An antibody Fv against an RTX toxin-activating lysine-acyltransferase from Duganella

The binder covers a short helix and nearby loops near the C-terminal end of the target, an RTX toxin-activating lysine-acyltransferase from an unclassified Duganella. Small alanine side chains lie here among polar and charged ones. All structures are computed, and each change in binding reflects a model's assessment of the interface rather than a measurement.

Target sequence: MSKSLIVICPKVAPSQKSEAELLGAMVWLWMNSSTHCRCPLEDLHRLLMPAIKTGQFVLALQNDETQQPVGLMTWANLTPEAELRYLQTLDRTLQPRDWEEGDRPWILDIVAPFGDISPLVSAIRHVLPMGSFRSLYHRGHETGLKVQHFKCLGVTKAEQAHYWASRPLPQNFNK

Starting Fv: VH: EVQLQQSGPELVKPGASVKMSCKASGYTEPIDLAHWVKQKPGQGLEWIGYIDIEEGTTKYNEKFKGKATLTSDKSSSTAYMELSSLTSEDSAVYYCARGISMEYWGQGTLVTVSA VL: DIVMTQSPATLSVTPGDRVSLSCRASQSIRNNLHWYRQKSHESPRLLIKYASSLASGIPSRFSGSGSGSDFTLSINSVEPEDVGVYYCQNTLNQTYTFGSGTKLEIK

Computed backbone of the complex, before any changes:
């Protein structure tokens, strides 16, 4: 299916959708995600509402009359202290204020319950062309998590390398 | 051990061009930026620009745009700098430095511009 | 353009002294500050990267501190081999600006 997507990212262009409409679309995706559908409602205040309040998300909708939500990415701009907590606790101790206080962008979540993640990834790279992000990666049988770096289309490898070299990970994390 | 070998000294006339080289051996880090730095006798250091050895992308100090041209050959791990329209103000030692933070330095190439 | 101001211009010390070299940026550069030493007739050598991280192979008597616009290179116990010119360098936004240098001499 090669349908185009409608992409909502308030950091690029203001959305006309209310916070309740955005939350509804995000919960729709969570509800249909095997890894999210069992999350308690209180997780919305910690994991979705900060994204909505900061505008730090990319929401993809089908480009047809249904405009069904099909993908969501959320990110936070962490301080070194918040990054350490995130790495130690996998998001359980991040507070809403932690989302905007720093200059270390982290993809916190990607949700695409209805198909291939590739269209969402392509949309992120295009809509945030100056972006570079850290993210956690886990292969199912491995213990521990690995940090990977994601770059968008407008960032060179040298720019990405310089940005993150000045923002080192905490010692001994990447073991 | 990383070692940088720069090309030998140049004695040139005003208005000419010169092309110098910087070859790395033992460089194994993922990102290899080749920087060029000018130092006139008894004076400080002035950054000219860099080239990413692998990708070929460049960034220049605005002062040296039009004066310096940076190229590279990734297969030999060699960076080149060409200086054009030479004047006596271009007489200096030119250092090559490699790495994001200029971790490794060559021995310098002396350029003397003399009528 | 970001201006890097080093002080003092020259510092004369006795071996064993603790010394501090100052570098000030004309605007905040966060931690994008690096220190080099250039001995007479030699290439510069990286000492400290990102304000406080000791470069590979550099003795532990060297340390860096500071953030924003005010930075210090410290040598805990100066040795005769530390004679040379010390440069700070800004790298914010991949623009590389060296300070004018501090010459360190032994009395």
């Amino acid at each position: 299916m090669s349908k185009s997507l409608i992409v909502i990212c308030p950091k690029v262009a203001p959305s006309q959708k209310s916070e309740a409409e955005l939350l509804g679309a995000m919960v729709w995706l969570w509800m249909n995600s095997s890894t999210h559908c069992r999350c308690p409602l209180e997780d919305l205040h910690r994991l979705l509402m900060p994204a909505i309040k900061t505008g730090q998300f990319v929401l993809a909708l089908q480009n047809d009359e249904t405009q069904q939500p099909v993908g969501l990415m959320t990110w936070a701009n962490l301080t070194p202290e918040a990054e350490l907590r995130y790495l130690q606790t996998l998001d359980r101790t991040l507070q809403p204020r932690d989302w905007e206080e720093g200059d270390r962008p982290w993809i916190l979540d990607i949700v695409a319950p209805f198909g291939d993640i590739s269209p969402l990834v392509s949309a992120i790279r295009h809509v945030l062309p100056m972006g570079s992000f850290r993210s956690l990666y886990h292969r199912g049988h491995e213990t521990g998590l690995k940090v990977q770096h994601f770059k968008c289309l407008g960032v060179t490898k040298a720019e990405q390398a310089h940005y993150w070299a000045s923002r080192p990970l905490p010692q001994n994390f990447n073991k | 051990e990383v070692q940088l070998q720069q090309s030998g000294p140049e004695l040139v006339k005003p208005g000419a061009s010169v092309k110098m080289s910087c070859k790395a051996s033992g460089y194994t880090e993922p990102i290899d930026l080749a920087h060029w730095v000018k130092q006139k006798p008894g004076q400080g250091l002035e950054w000219i620009g860099y080239i990413d050895i692998e990708e070929g992308t460049t960034k220049y100090n605005e002062k040296f745009k039009g004066k310096a041209t940076l190229t590279s050959d990734k297969s030999s791990s060699t960076a080149y700098m060409e200086l054009s329209s030479l004047t006596s103000e271009d007489s200096a030692v030119y250092y090559c430095a490699r790495g994001i933070s200029m971790e490794y330095w060559g021995q310098g190439t002396l350029v003397t511009v003399s009528a | 353009d970001i201006v890097m101001t080093q002080s003092p211009a020259t510092l004369s010390v006795t071996p064993g002294d603790r010394v501090s070299l100052s570098c000030r940026a004309s605007q905040s550069i966060r931690n994008n500050l690096h220190w080099y030493r250039q001995k007479s007739h030699e290439s510069p050598r990286l000492l400290i990267k990102y304000a406080s991280s000791l470069a590979s192979g550099i003795p532990s008597r060297f340390s860096g501190s500071g953030s924003g616009s005010d930075f210090t290179l410290s040598i805990n116990s100066v040795e005769p081999e530390d004679v040379g010119v010390y440069y700070c360098q800004n790298t914010l936004n991949q623009t590389y600006t060296f300070g004018s240098g501090t010459k360190l001499e032994i009395k």

HC and LC mark the binder's heavy and light chains, each numbered sequentially; residues without either label belong to the target. Every trial mutates the current lead, the best design so far, and is compared with it.

Trial 1. HC p.Ile100Thr + LC p.Arg30Gln is predicted to bind far more weakly. HC Ile100, in CDR-H3, rests against Ala161 and His162. LC Arg30, in CDR-L1, forms a salt bridge with Asp103, hydrogen-bonds to Ser166 and lies against Arg167 despite their like charges. The variant cannot be placed reliably. Lost charge pairing and reduced nonpolar surface are both plausible causes.

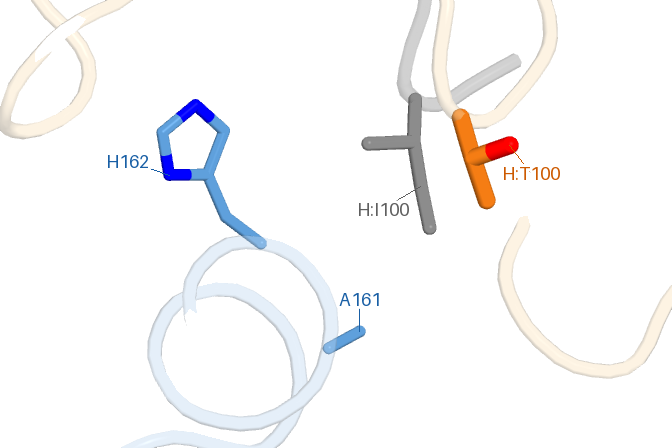
HC p.Ile100Thr overlaid on the lead's pose near Ala161 and His162, with the old side chain gray, the new one orange and target residues blue. Only one of the repeated predictions is pictured each time, with dashes for its possible hydrogen bonds; the text counts only contacts that most of the models share.

Trial 2. The calculation strongly disfavors LC p.Asn32His + LC p.Tyr50Met. LC Tyr50, in CDR-L2, covers Ala165 and Ser166, while LC Asn32 only grazes His162 and Ser166. No dependable binding geometry emerges. Methionine may be a poor substitute for the flat ring, or histidine may crowd the helix.

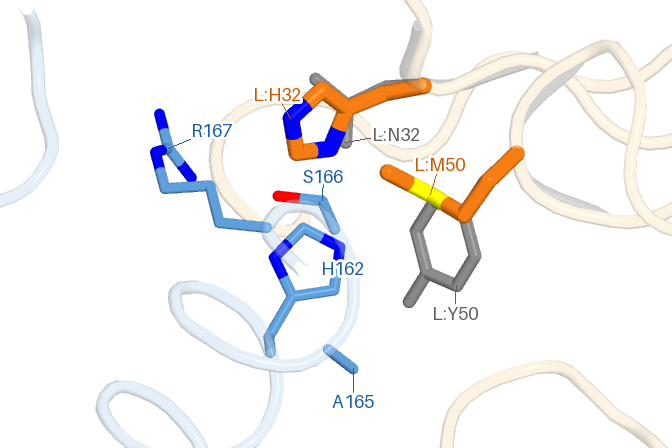
LC p.Asn32His and LC p.Tyr50Met superposed on the lead's pose, with His162, Ala165, Ser166 and Arg167.

Trial 3. HC p.Leu33Met + LC p.Tyr50Ser is much less likely to bind, by the model. HC Leu33, in CDR-H1, contacts Ala158, and methionine trades its branched shape for a flexible chain. Serine removes the ring over Ala165 and Ser166. The new contacts are uncertain, but a second loss involving LC Tyr50 suggests that its ring matters.

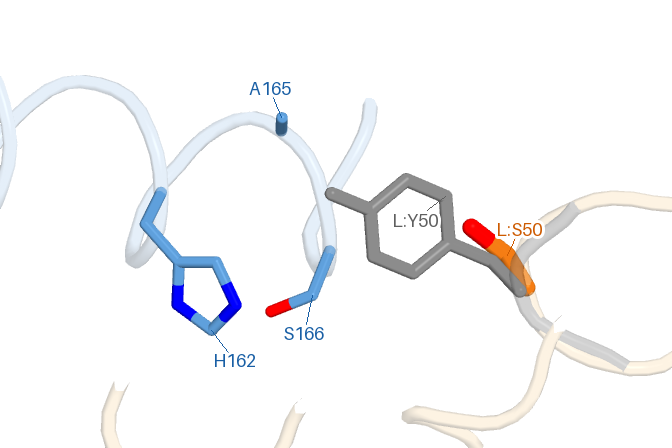
LC p.Tyr50Ser overlaid on the lead's pose beside His162, Ala165 and Ser166.

Trial 4. HC p.Tyr50His + HC p.Ile100Trp is computed to be highly unfavorable. In the lead, HC Tyr50 of CDR-H2 leans on Ala158, and HC Ile100 on Ala161 and His162; the variant finds no convincing fit. Histidine may cover the alanine less well, and tryptophan may be too bulky against the helix.

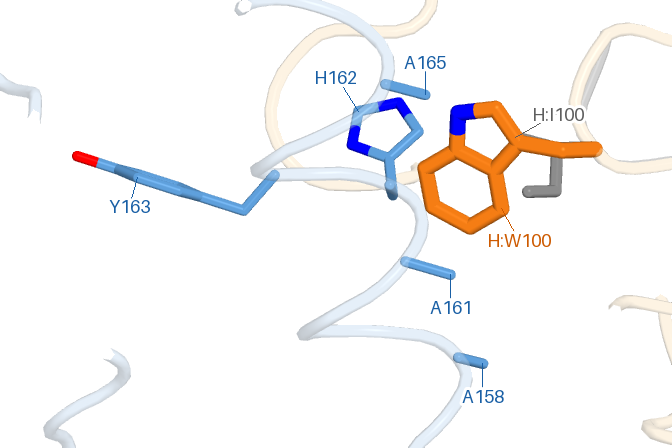
HC p.Ile100Trp superposed on the lead's pose, with Ala158, Ala161, His162, Tyr163 and Ala165.

Trial 5. With LC p.Arg30Gln + LC p.Asn93Thr, predicted binding is again far weaker, and the arrangement of the complex is in doubt. LC Asn93, in CDR-L3, merely brushes His162. The likelier cause is the mutation shared with trial 1, since neutral glutamine cannot form a salt bridge with Asp103, though it is never tested alone.

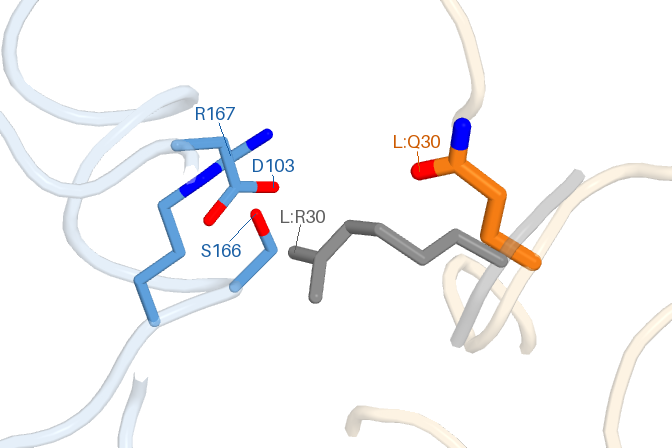
LC p.Arg30Gln with Asp103, Ser166 and Arg167.

Trial 6. LC p.Asn31Gly is strongly disfavored by the calculation. The asparagine hydrogen-bonds to the backbone of Ser166, and without it the model cannot settle on a binding mode. This single mutation shows that the position matters to the prediction, probably through that bond, although glycine may also loosen CDR-L1.

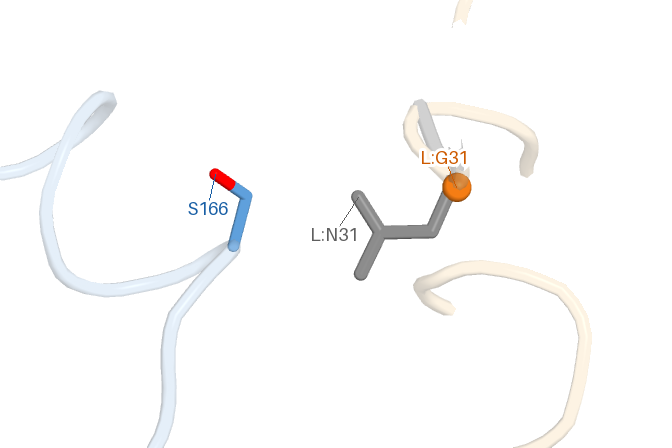
LC p.Asn31Gly overlaid on the lead's pose next to Ser166.

Trial 7. HC p.Ile100Val + LC p.Ile29Val is predicted to bind more weakly. The shorter HC Val100 keeps Ala161 but no longer reaches His162. LC position 29 has no lasting target contact before or after, yet its neighbor LC Arg30 loses its packing with Arg167. Reduced coverage of the helix or a shift in CDR-L1 could be responsible.

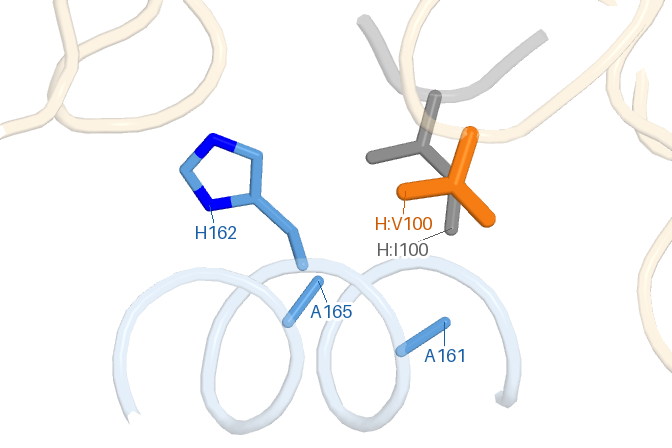
HC p.Ile100Val with Ala161, His162 and Ala165.

Trial 8. By the model, HC p.Leu33Tyr + LC p.Thr91Asn is far less likely to bind. The lead sets HC Leu33 against Ala158 and hydrogen-bonds to His162 through the backbone of LC Thr91, in CDR-L3. The variant's placement is unreliable. Tyrosine may overfill the space by Ala158, though an effect of asparagine on the loop cannot be excluded.

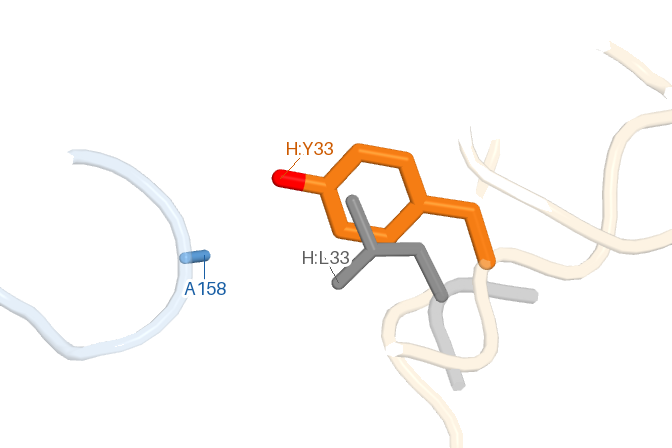
HC p.Leu33Tyr beside Ala158.

Trial 9. LC p.Asn31Asp + LC p.Gln94Pro is computed to be very unfavorable, with no well-defined complex. Aspartate lacks the amide donor with which LC Asn31 probably binds the Ser166 backbone. Proline restricts CDR-L3 and removes the long side chain that lies along Glu159 and His162. Either mutation could account for the loss.

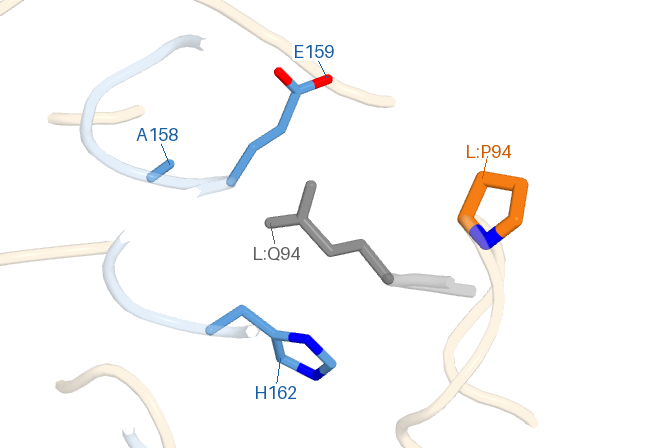
LC p.Gln94Pro superposed on the lead's pose, with Ala158, Glu159 and His162.

Trial 10. Much weaker binding is predicted for LC p.Asn32Phe + LC p.Tyr96Phe. Both original residues make only glancing contact with His162, as LC Asn32 also does with Ser166, and the variant has no trustworthy pose. These faint contacts explain little. As in trial 2, a ring at LC position 32 may lack room, but the lost tyrosine hydroxyl could also matter.

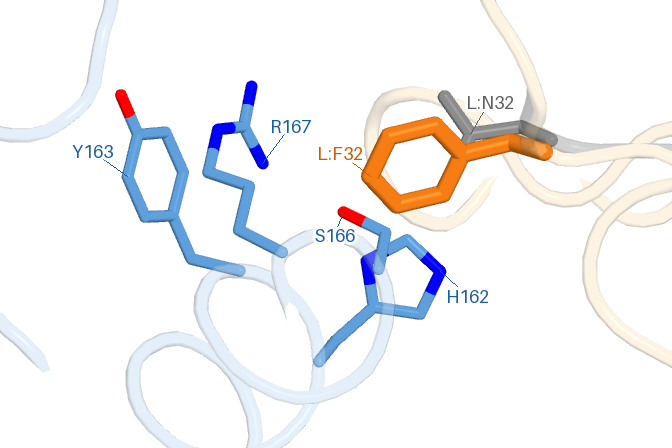
LC p.Asn32Phe overlaid on the lead's pose, with His162, Tyr163, Ser166 and Arg167.

Trial 11. HC p.Ile31Val + LC p.Asn93Asp is predicted to bind more tightly and becomes the current lead. In CDR-H1, valine meets Ala161 as isoleucine does, while LC Asp93 stays at the fringe of His162. Elsewhere, HC Glu55 loses its salt bridge with Lys157, and HC Ile100 its contact with His162. The contacts do not explain the gain, and they caution against blaming trial 7 on His162 alone.

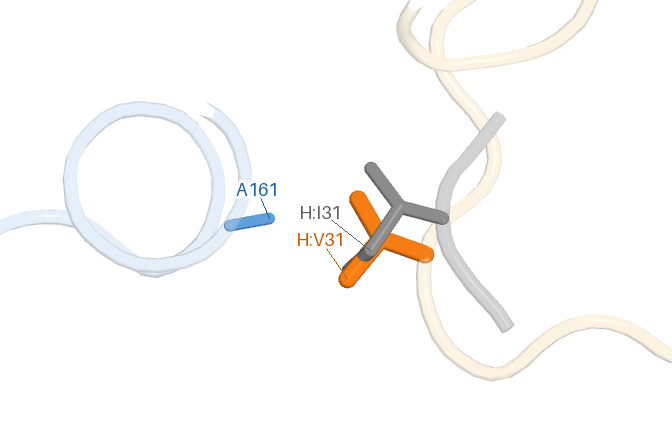
HC p.Ile31Val against Ala161.

Trial 12. The calculation favors HC p.Thr57Asp + HC p.Ile100Leu, and both mutations are carried forward. HC Leu100 spans Ala161 and His162, restoring the histidine contact. In CDR-H2, HC Asp57 just reaches Thr156, where threonine has no steady partner. LC Tyr96 now packs against His162 and hydrogen-bonds to it, while the backbone bond from LC Thr91 disappears. Leucine branches farther from the backbone than isoleucine and may fit this surface better, but the credit cannot be divided.

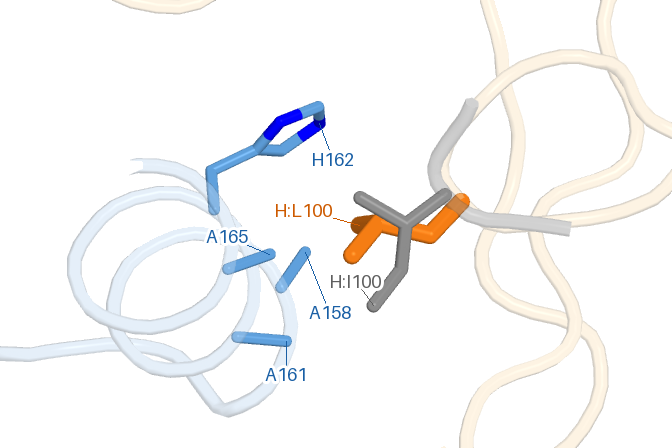
HC p.Ile100Leu with Ala158, Ala161, His162 and Ala165.

Trial 13. HC p.Asp52Glu + HC p.Leu100Lys is far less likely to bind, according to the model, which leaves its position on the target unresolved. Glutamate lengthens a CDR-H2 side chain that skims Lys157 and Ala158. Lysine brings charge where leucine covers Ala161 and His162, and burying that charge would probably be costly.

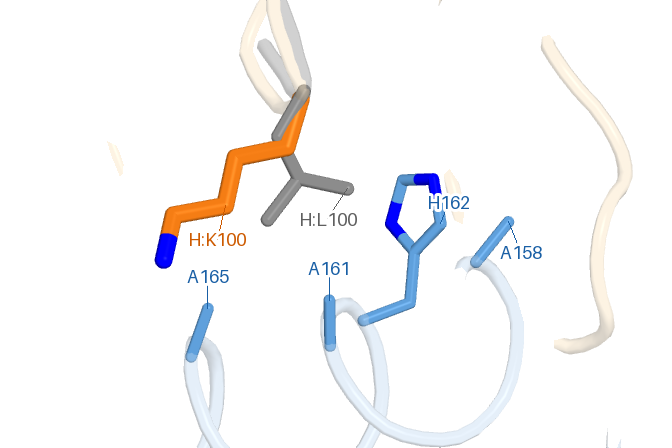
HC p.Leu100Lys superposed on the lead's pose, with Ala158, Ala161, His162 and Ala165.

Trial 14. LC p.Thr91Asp is computed to be favorable and is kept. In the current lead, the threonine has no persistent target contact; aspartate packs against His162 and regains the backbone hydrogen bond. LC Gln94 adds its own backbone bond to His162, and HC Asp57 settles against Thr156. In exchange, LC Tyr96 gives up its packing and bond with His162, and LC Arg30 its bond to the Ser166 backbone. The gain belongs to this mutation and probably reflects a better seating of CDR-L3 around the histidine, as no salt bridge appears.

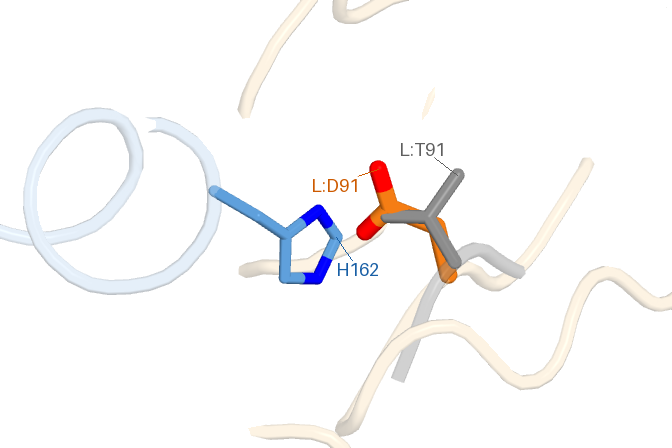
LC p.Thr91Asp beside His162.

The best design is that of trial 14, carrying HC p.Ile31Val + HC p.Thr57Asp + HC p.Ile100Leu + LC p.Thr91Asp + LC p.Asn93Asp. It is predicted to bind far more tightly than the starting Fv, and its interface is modelled with confidence.

Final Fv: VH: EVQLQQSGPELVKPGASVKMSCKASGYTEPVDLAHWVKQKPGQGLEWIGYIDIEEGDTKYNEKFKGKATLTSDKSSSTAYMELSSLTSEDSAVYYCARGLSMEYWGQGTLVTVSA VL: DIVMTQSPATLSVTPGDRVSLSCRASQSIRNNLHWYRQKSHESPRLLIKYASSLASGIPSRFSGSGSGSDFTLSINSVEPEDVGVYYCQNDLDQTYTFGSGTKLEIK

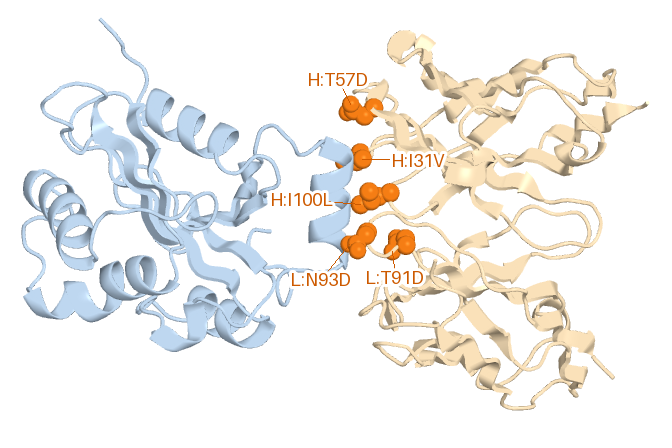
The whole final complex, with the target pale blue, the binder pale orange and side chains that differ from the start as orange spheres.

For this target, the predictions favor nonpolar cover of moderate size over the helix alanines: HC Leu33 and HC Tyr50 on Ala158, HC Val31 and HC Leu100 on Ala161, and the LC Tyr50 ring across Ala165 and Ser166. His162 is best served by HC Leu100 together with LC Asp91 and LC Gln94, which offer both packing and backbone hydrogen bonds. At one end of the site, the model prefers a positive LC Arg30 for Asp103 and the LC Asn31 amide for the Ser166 backbone. At the other, HC Glu55 and HC Asp57 touch Lys157 and Thr156, and a salt bridge to Lys157 appears dispensable.

The predictions argue most directly against glycine at LC position 31. They also discourage smaller, polar, charged or very bulky residues at HC position 100, rings at LC position 32, and replacing LC Arg30, LC Gln94, HC Leu33 or either Tyr50. Those cautions are less certain, because each rests on paired mutations.